# Reading a Nanobody Interface: Worked Substitutions on a DNA-Binding Domain

The target is a DNA-binding domain-containing protein from Pseudomonadota, possibly one domain of a longer chain.

Target sequence: MVEIEPAVADLAPTADQLTPYDEARLRLYLRLLDAEAEGADWREVARIVLKRDPAREPGRSRLCWSTHLSRARWIAGRCFGEAISPGTRKSRRK

The binder is a nanobody, a single antibody domain that reaches its target mainly through three loops, CDR1 to CDR3.

Starting design: QVQLQESGGGLVQAGGSLRLSCAASGRIPDDVIFGWFRQAPGKEREFVAAIDGGGRLANYADSVKGRFTISRDNAKNTVYLQMNSLKPEDTAVYYCAALDYPGDDTPADYWGQGTQVTVSS

Residues are numbered sequentially along each chain, not by an antibody scheme. Every structure and outcome below is computed by a structure prediction model; none has been confirmed by experiment.

In the starting pose, the binder covers a target loop (D10 to T14), a second loop at R56 and E57, and the helical residues that follow, from P58 to R73. Binder I33 (CDR1) and A50 (CDR2) rest against target L63, and framework F47 lies over L63, S66 and T67. Framework residues add polar contacts: E44 forms a salt bridge with target R43, and D62 forms one with R73. In CDR2, N59 hydrogen-bonds to the backbone of A12. CDR3 covers the stretch from R56 to R60, with L99 against G59 and R60, and the D109 side chain hydrogen-bonded to the backbone of G59.

Each candidate below changes the incumbent, meaning the best design so far.

## 1. L99V/D100G

Problem: If L99V/D100G went into CDR3 of the starting design, would the complex with the target be more or less stable?

Solution: Less stable, by prediction, so the starting design remains the incumbent. There, L99 packs against target G59 and R60, and the backbones of L99 and D100 both hydrogen-bond to R60. The candidate's pose is too uncertain to show which contacts survive. One plausible factor is that valine, being smaller than leucine, covers less surface, but the two substitutions cannot be separated.

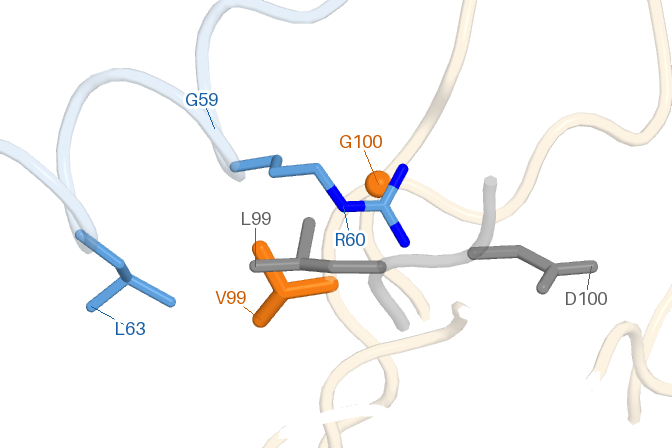
L99V/D100G in close-up, with the old side chains gray, the new ones orange, and target residues G59, R60 and L63 blue. Here and below, any dashes link polar atoms that lie close in one sampled model; a bond that most other predictions lack is treated as absent in the text.

## 2. L99F/T106R

Problem: What would you expect if L99F/T106R, both in CDR3, were applied to the binder and then tested against the target?

Solution: Expect much stronger binding, on the model's estimate; this candidate becomes the incumbent. L99 touched G59 and R60, while F99 covers those two and L63 as well. Its larger aromatic ring probably buries more nonpolar surface. The backbone hydrogen bond from position 99 to R60 is no longer seen. Position 106 has no lasting target contact before or after, so the role of R106 is unclear, and the gain belongs to the pair. Elsewhere, binder L57 gains contact with target L11, while I33 loses L63.

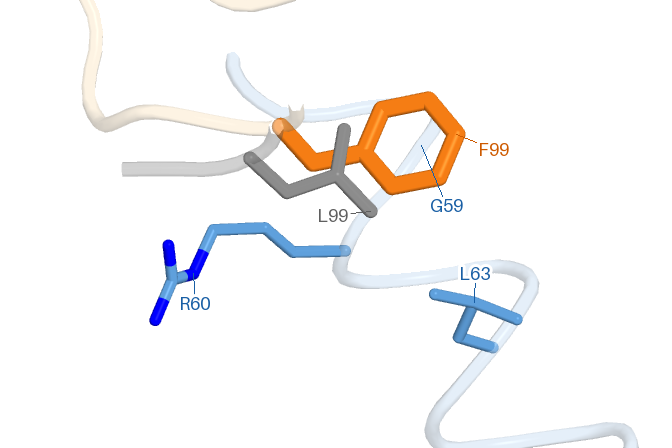
Close-up of L99F with target residues G59, R60 and L63.

## 3. F99L/Y101F

Problem: Suppose F99L/Y101F were introduced into the incumbent's CDR3. What would happen to its binding?

Solution: It would likely weaken a great deal, so the incumbent stays. F99 packs on target G59, R60 and L63; L99 keeps G59 and L63 and regains a backbone hydrogen bond to R60. Y101 only grazes D10 and R60, whereas F101 packs on R60. I33 recovers L63, but L57 loses L11. The smaller side chain at 99 may cost buried surface, yet several contacts improve, so the listed contacts don't fully explain so large a drop.

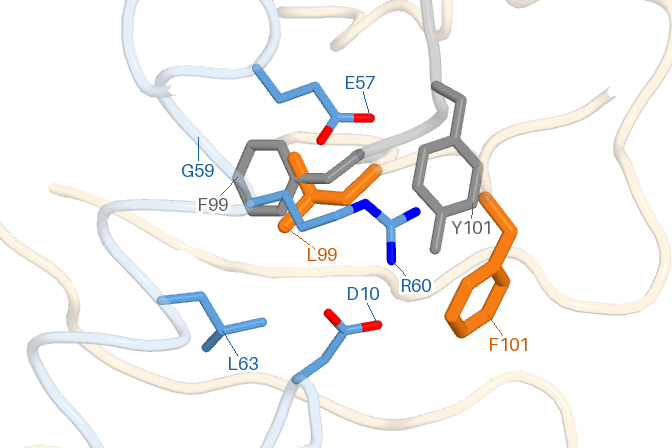
Close-up of F99L/Y101F with target residues D10, E57, G59, R60 and L63.

## 4. A50M

Problem: Where does the A50M variant, changed in CDR2, land relative to the incumbent?

Solution: Far below it, in the model's ranking; the incumbent is kept. A50 is a small side chain resting directly on target L63. With methionine there, the model no longer settles on a reliable pose. Methionine is also nonpolar, so the likelier problem is size: a longer side chain may not fit where alanine does.

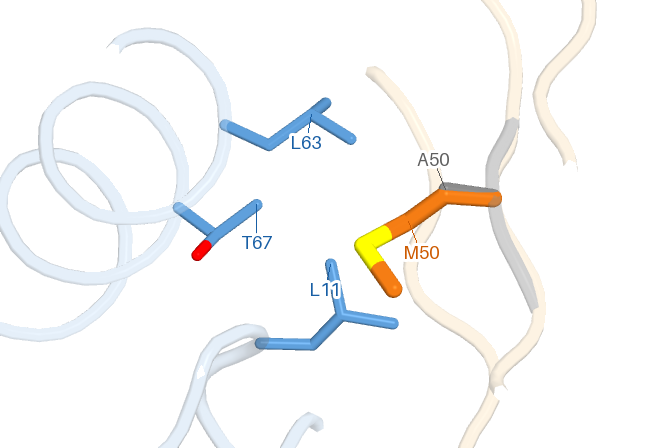
Close-up of A50M laid onto the earlier design's pose, with target residues L11, L63 and T67.

## 5. F99G

Problem: If F99G went into CDR3 of the incumbent, would the complex with the target be more or less stable?

Solution: Much less stable, by prediction, and the incumbent holds. This substitution acts alone, so it tests the phenylalanine directly. F99 packs on G59, R60 and L63 of the target. Glycine has no side chain to replace that contact, which probably accounts for the loss, and the predicted pose becomes unreliable.

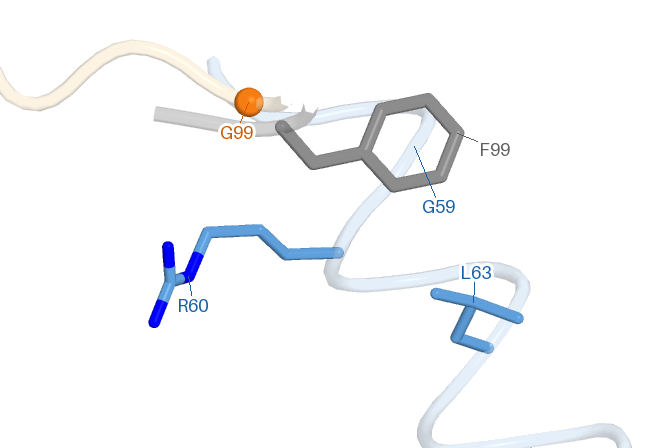
Close-up of F99G laid onto the earlier design's pose, with target residues G59, R60 and L63.

## 6. D52W/D100E

Problem: What would you expect if D52W in CDR2 and D100E in CDR3 were applied to the incumbent together?

Solution: Expect far weaker binding, on the model's estimate; the incumbent is unchanged. Neither original residue does much: D52 brushes target L11, and D100 brushes R60. The candidate has no dependable pose from which to read new contacts. D100E keeps the negative charge, while D52W trades a small acid for a bulky aromatic, so the tryptophan may be the more disruptive of the two. That remains a guess, since they were tried together.

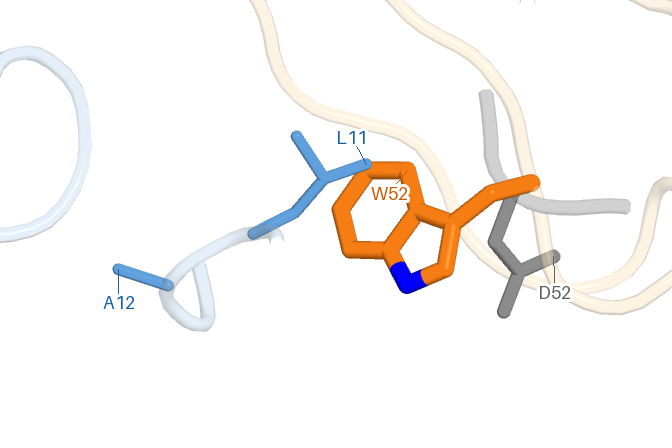
Close-up of D52W laid onto the earlier design's pose, with target residues L11 and A12.

## 7. D109P

Problem: Suppose D109P were introduced near the end of the incumbent's CDR3. What would happen to its binding?

Solution: It would probably weaken severely, and the incumbent stays in place. The D109 side chain hydrogen-bonds to the backbone of target G59. Proline's side chain cannot form a hydrogen bond, so that link is presumably lost. The model gives no trustworthy pose for the candidate.

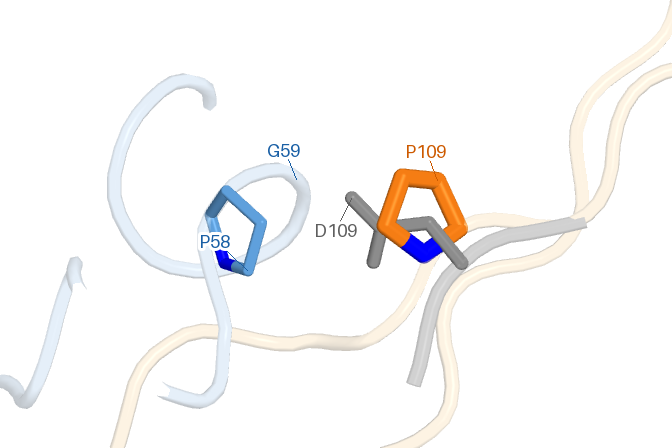
Close-up of D109P laid onto the earlier design's pose, with target residues P58 and G59.

## 8. F99L/P102N

Problem: Where does the F99L/P102N variant, with both changes in CDR3, land relative to the incumbent?

Solution: Far below it, as predicted, so the incumbent is retained. F99 packs on target G59, R60 and L63, whereas P102 has no lasting target contact in this design. The candidate's own contacts can't be read with confidence. Reduced nonpolar cover at 99 may contribute, as leucine is smaller than phenylalanine, but P102N could matter too.

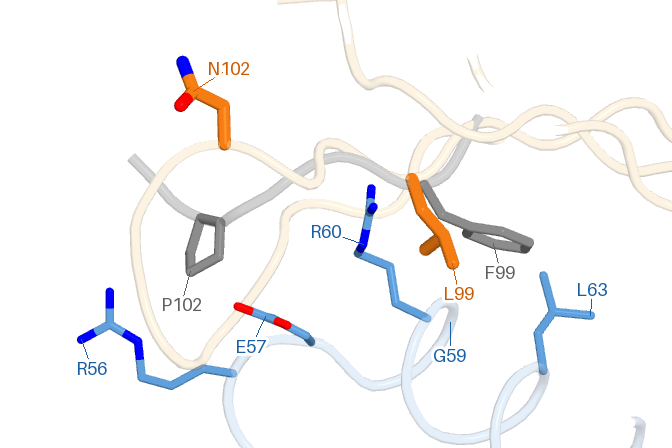
Close-up of F99L/P102N laid onto the earlier design's pose, with target residues R56, E57, G59, R60 and L63.

## 9. I51W

Problem: If I51W went into CDR2 of the incumbent, would the complex with the target be more or less stable?

Solution: About equally stable, by prediction, and the incumbent is not replaced. I51 only skims target L11, and W51 makes no lasting contact. Neighboring L57 also loses its hold on L11. Position 51 seems to contribute little direct contact, which may be why exchanging one nonpolar side chain for another changes so little.

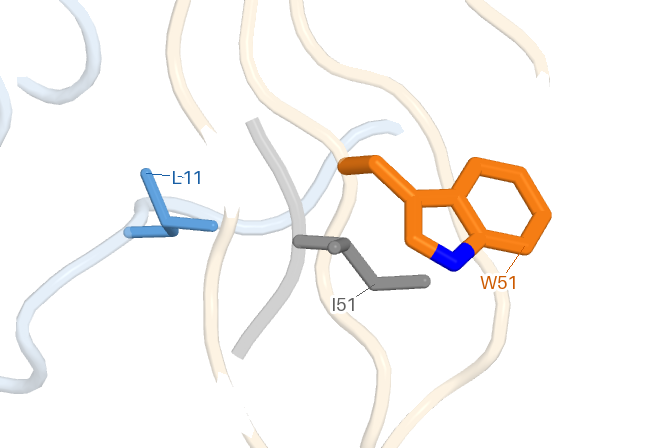
Close-up of I51W with target residue L11.

## 10. D100N

Problem: What would you expect if D100N were applied to the incumbent's CDR3 and then tested against the target?

Solution: Expect roughly unchanged binding, on the model's estimate; the incumbent stays. D100 lies lightly against target R60, and so does N100. Asparagine is close to aspartate in size but uncharged, so the negative charge at this position is probably not essential.

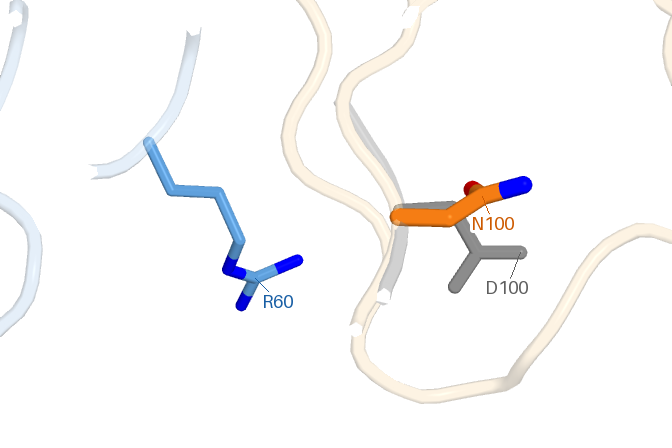
Close-up of D100N with target residue R60.

## 11. I51S

Problem: Suppose I51S were introduced into CDR2 of the incumbent. What would happen to its binding?

Solution: It would probably weaken, so the incumbent is kept. Both I51 and S51 make the same faint contact with target L11, so contacts alone don't explain the drop. Serine is smaller and polar, and the position may favor a nonpolar side chain, which would also fit the near-neutral result for tryptophan.

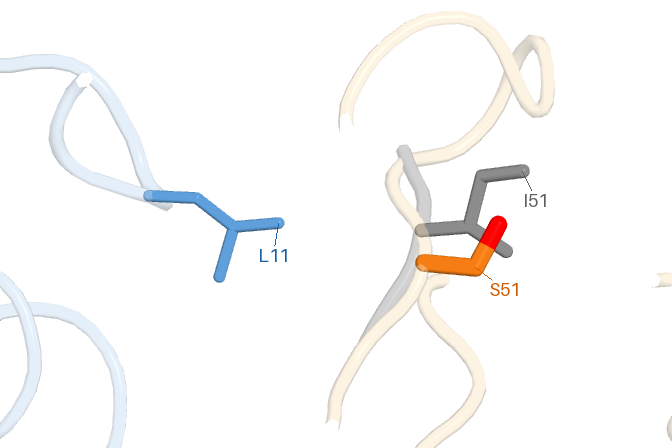
Close-up of I51S with target residue L11.

## 12. D109E

Problem: Where does the D109E variant, altered in CDR3, land relative to the incumbent?

Solution: Far above it, in the model's ranking; D109E joins L99F/T106R in the new incumbent. The D109 side chain hydrogen-bonds to the backbone of target G59. The E109 side chain does so to the backbones of both G59 and R60, and also packs on E57 and G59. Glutamate keeps the acidic group on a longer side chain, which likely gives it this extra reach. One drawback is that its negative charge sits near that of E57.

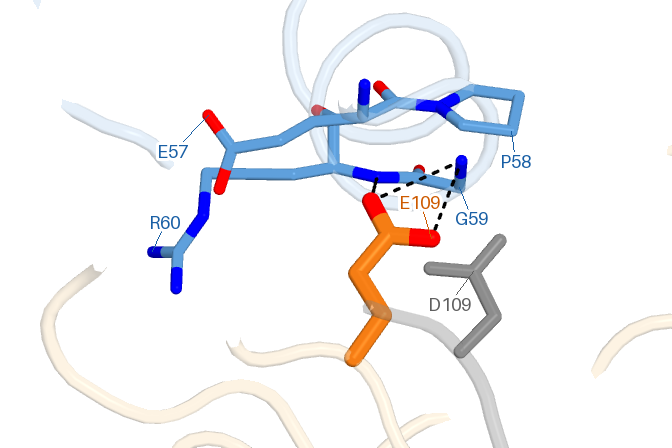
Close-up of D109E with target residues E57, P58, G59 and R60.

## 13. D105I

Problem: If D105I went into CDR3 of the new incumbent, would the complex with the target be more or less stable?

Solution: Much less stable, by prediction, leaving the incumbent as it was. D105 merely grazes target R56, and no reliable pose shows what I105 does. Isoleucine removes a negative charge near a positive one, which may hurt, but so light a contact hardly explains so large a loss.

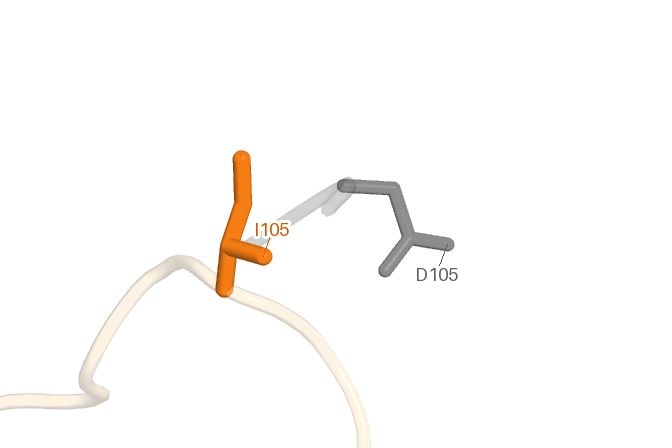
Close-up of D105I laid onto the earlier design's pose; no target residue is close enough to be drawn.

## 14. L57S

Problem: What would you expect if L57S were applied to the incumbent's CDR2 and then tested against the target?

Solution: Expect far weaker binding, on the model's estimate; the incumbent stands. L57 packs on target T14, while S57 has no lasting contact and the binder settles in a different pose. Serine is smaller and more polar, so the loss of nonpolar cover may be part of the reason.

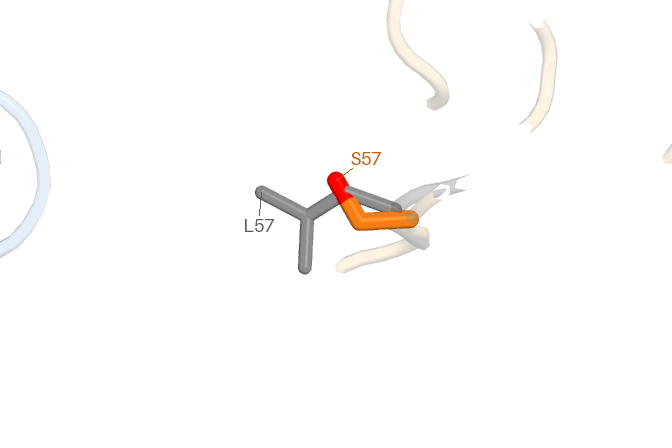
Close-up of L57S, with the old binder laid onto the new pose; no target residue is close enough to be drawn.

## 15. A58Y/P107Q

Problem: Suppose A58Y in CDR2 and P107Q in CDR3 were introduced into the incumbent. What would happen to its binding?

Solution: It would likely weaken greatly, and the incumbent is retained. A58 and P107 only skim target T14 and R56, and their replacements hold no steady contact. The pose also shifts, and framework E44 loses its salt bridge with R62. Tyrosine's bulk in place of alanine may force the shift, but the pair was not tested separately.

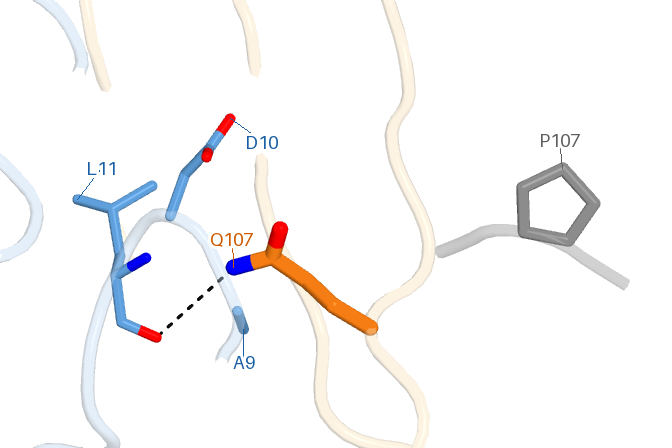
Close-up of P107Q, with the old binder laid onto the new pose and target residues A9, D10 and L11.

## 16. A50D/E109D

Problem: Where does the A50D/E109D variant, changed in CDR2 and CDR3, land relative to the incumbent?

Solution: Far below it, as predicted, so the incumbent remains. A50 packs on target L11 and L63, and E109 makes the contacts with E57, G59 and R60 described earlier. The candidate has no clear pose to compare. A charged aspartate facing two leucines is probably unfavorable, and the shorter acid at 109 may also cost contacts; their shares are unknown.

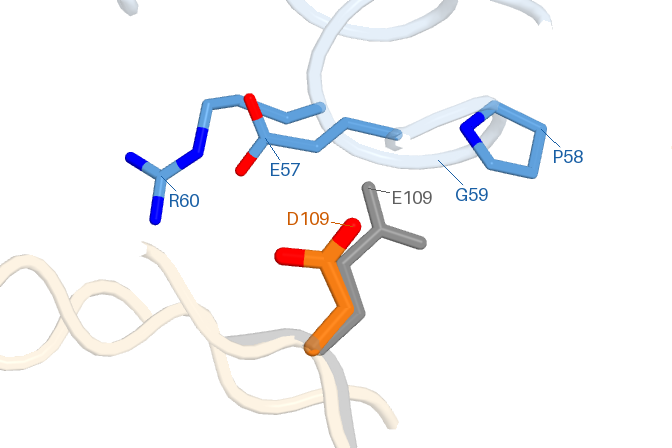
Close-up of E109D laid onto the earlier design's pose, with target residues E57, P58, G59 and R60.

## 17. D104T

Problem: If D104T went into CDR3 of the incumbent, would the complex with the target be more or less stable?

Solution: About equally stable, by prediction, and the incumbent is not replaced. D104 touches target R56 only lightly, and T104 has no lasting contact. With so little to lose, the charge at 104 is probably dispensable.

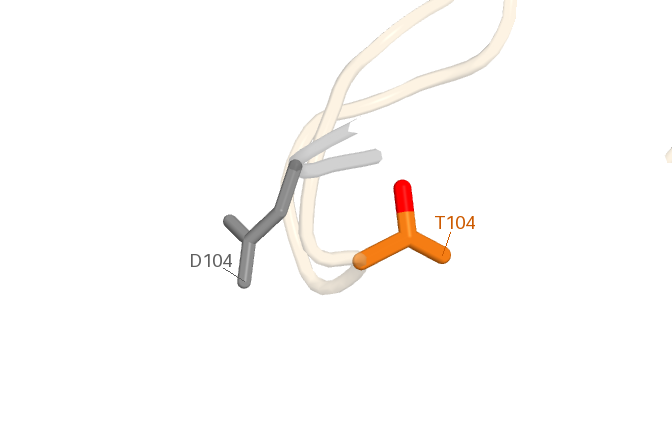
Close-up of D104T, with the old binder laid onto the new pose; no target residue is close enough to be drawn.

## 18. A50W

Problem: What would you expect if A50W were applied to the incumbent's CDR2 and then tested against the target?

Solution: Expect far weaker binding, on the model's estimate; the incumbent stays. A50 sits on target L11 and L63, and the model finds no reliable pose with tryptophan in its place. Tryptophan is nonpolar but much larger, so, as with methionine, limited space is the likely reason.

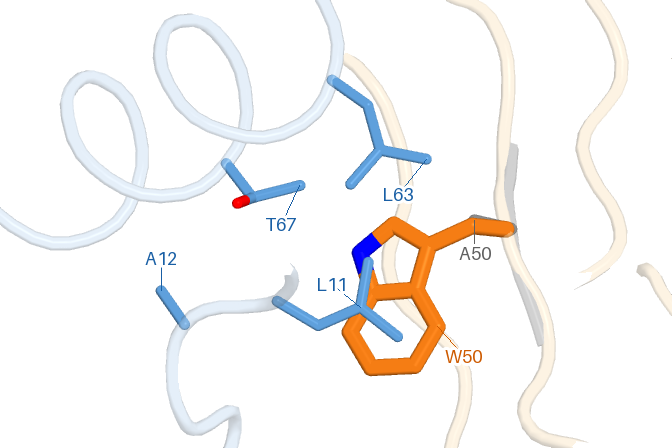
Close-up of A50W laid onto the earlier design's pose, with target residues L11, A12, L63 and T67.

## 19. L57W

Problem: Suppose L57W were introduced into CDR2 of the incumbent. What would happen to its binding?

Solution: It would probably weaken, so the incumbent is kept. L57 packs on target T14, but W57 finds no steady contact. Tryptophan is nonpolar too, so its larger size may be what prevents it from settling where leucine does.

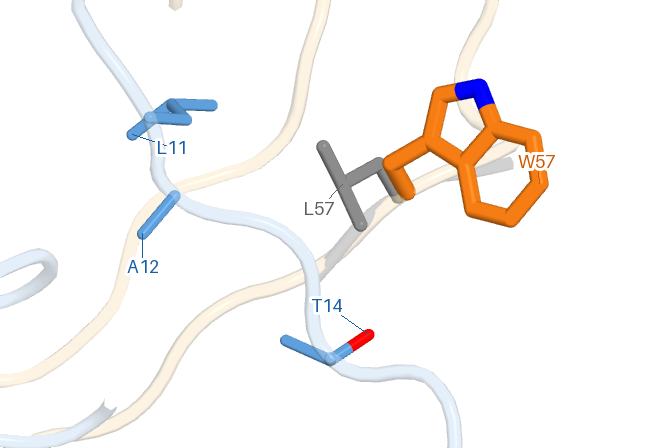
Close-up of L57W with target residues L11, A12 and T14.

## The design that remains

The overall best is the candidate from problem 12, carrying L99F/T106R/D109E. It is predicted to bind far better than the starting design, and its modelled interface is confident.

Final design: QVQLQESGGGLVQAGGSLRLSCAASGRIPDDVIFGWFRQAPGKEREFVAAIDGGGRLANYADSVKGRFTISRDNAKNTVYLQMNSLKPEDTAVYYCAAFDYPGDDRPAEYWGQGTQVTVSS

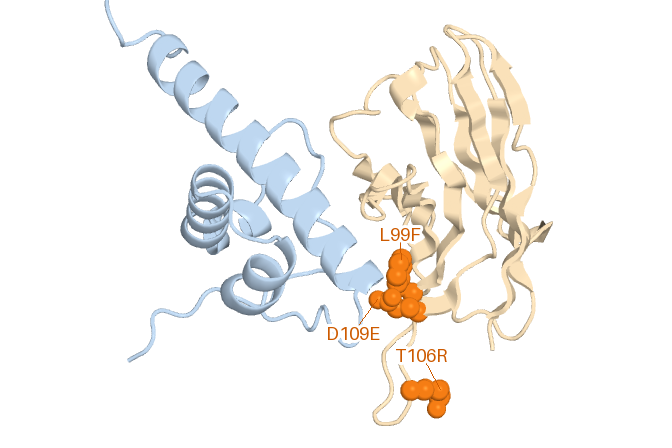
The whole final complex, with the target pale blue, the binder pale orange, and side chains that differ from the start shown as orange spheres.

## What this target wants from a binder

The predictions favor a nonpolar center edged with polar contacts. At the center, binder F99 covers target G59, R60 and L63. Keep a large aromatic there: glycine alone is predicted to be far worse, and leucine fares badly in both pairs that contain it. Beside it, position 50 favors a small, nonpolar residue against L11 and L63. Methionine and tryptophan both fail there, and aspartate fails in a pair.

Position 109 favors a long acidic side chain that can reach the backbones of G59 and R60. Aspartate is predicted to be weaker and proline far worse. Position 57 favors leucine against T14, with serine and tryptophan both losing ground. Position 51 appears to accept different nonpolar side chains, but not serine.

In the final model, framework E44 forms salt bridges with target R43 and R62, and D62 forms one with R73. N59 hydrogen-bonds to the backbone of A12. None of these three was varied, so preserving them is a sensible inference, not a tested rule.

Light contact doesn't always mean freedom to change. D100N and D104T are predicted to be nearly neutral, yet D105I is strongly unfavorable. The predictions therefore advise against bulk at 50, lost aromatic cover at 99, and a nonpolar replacement at 105. The value of R106 remains open, since it was never tested apart from F99.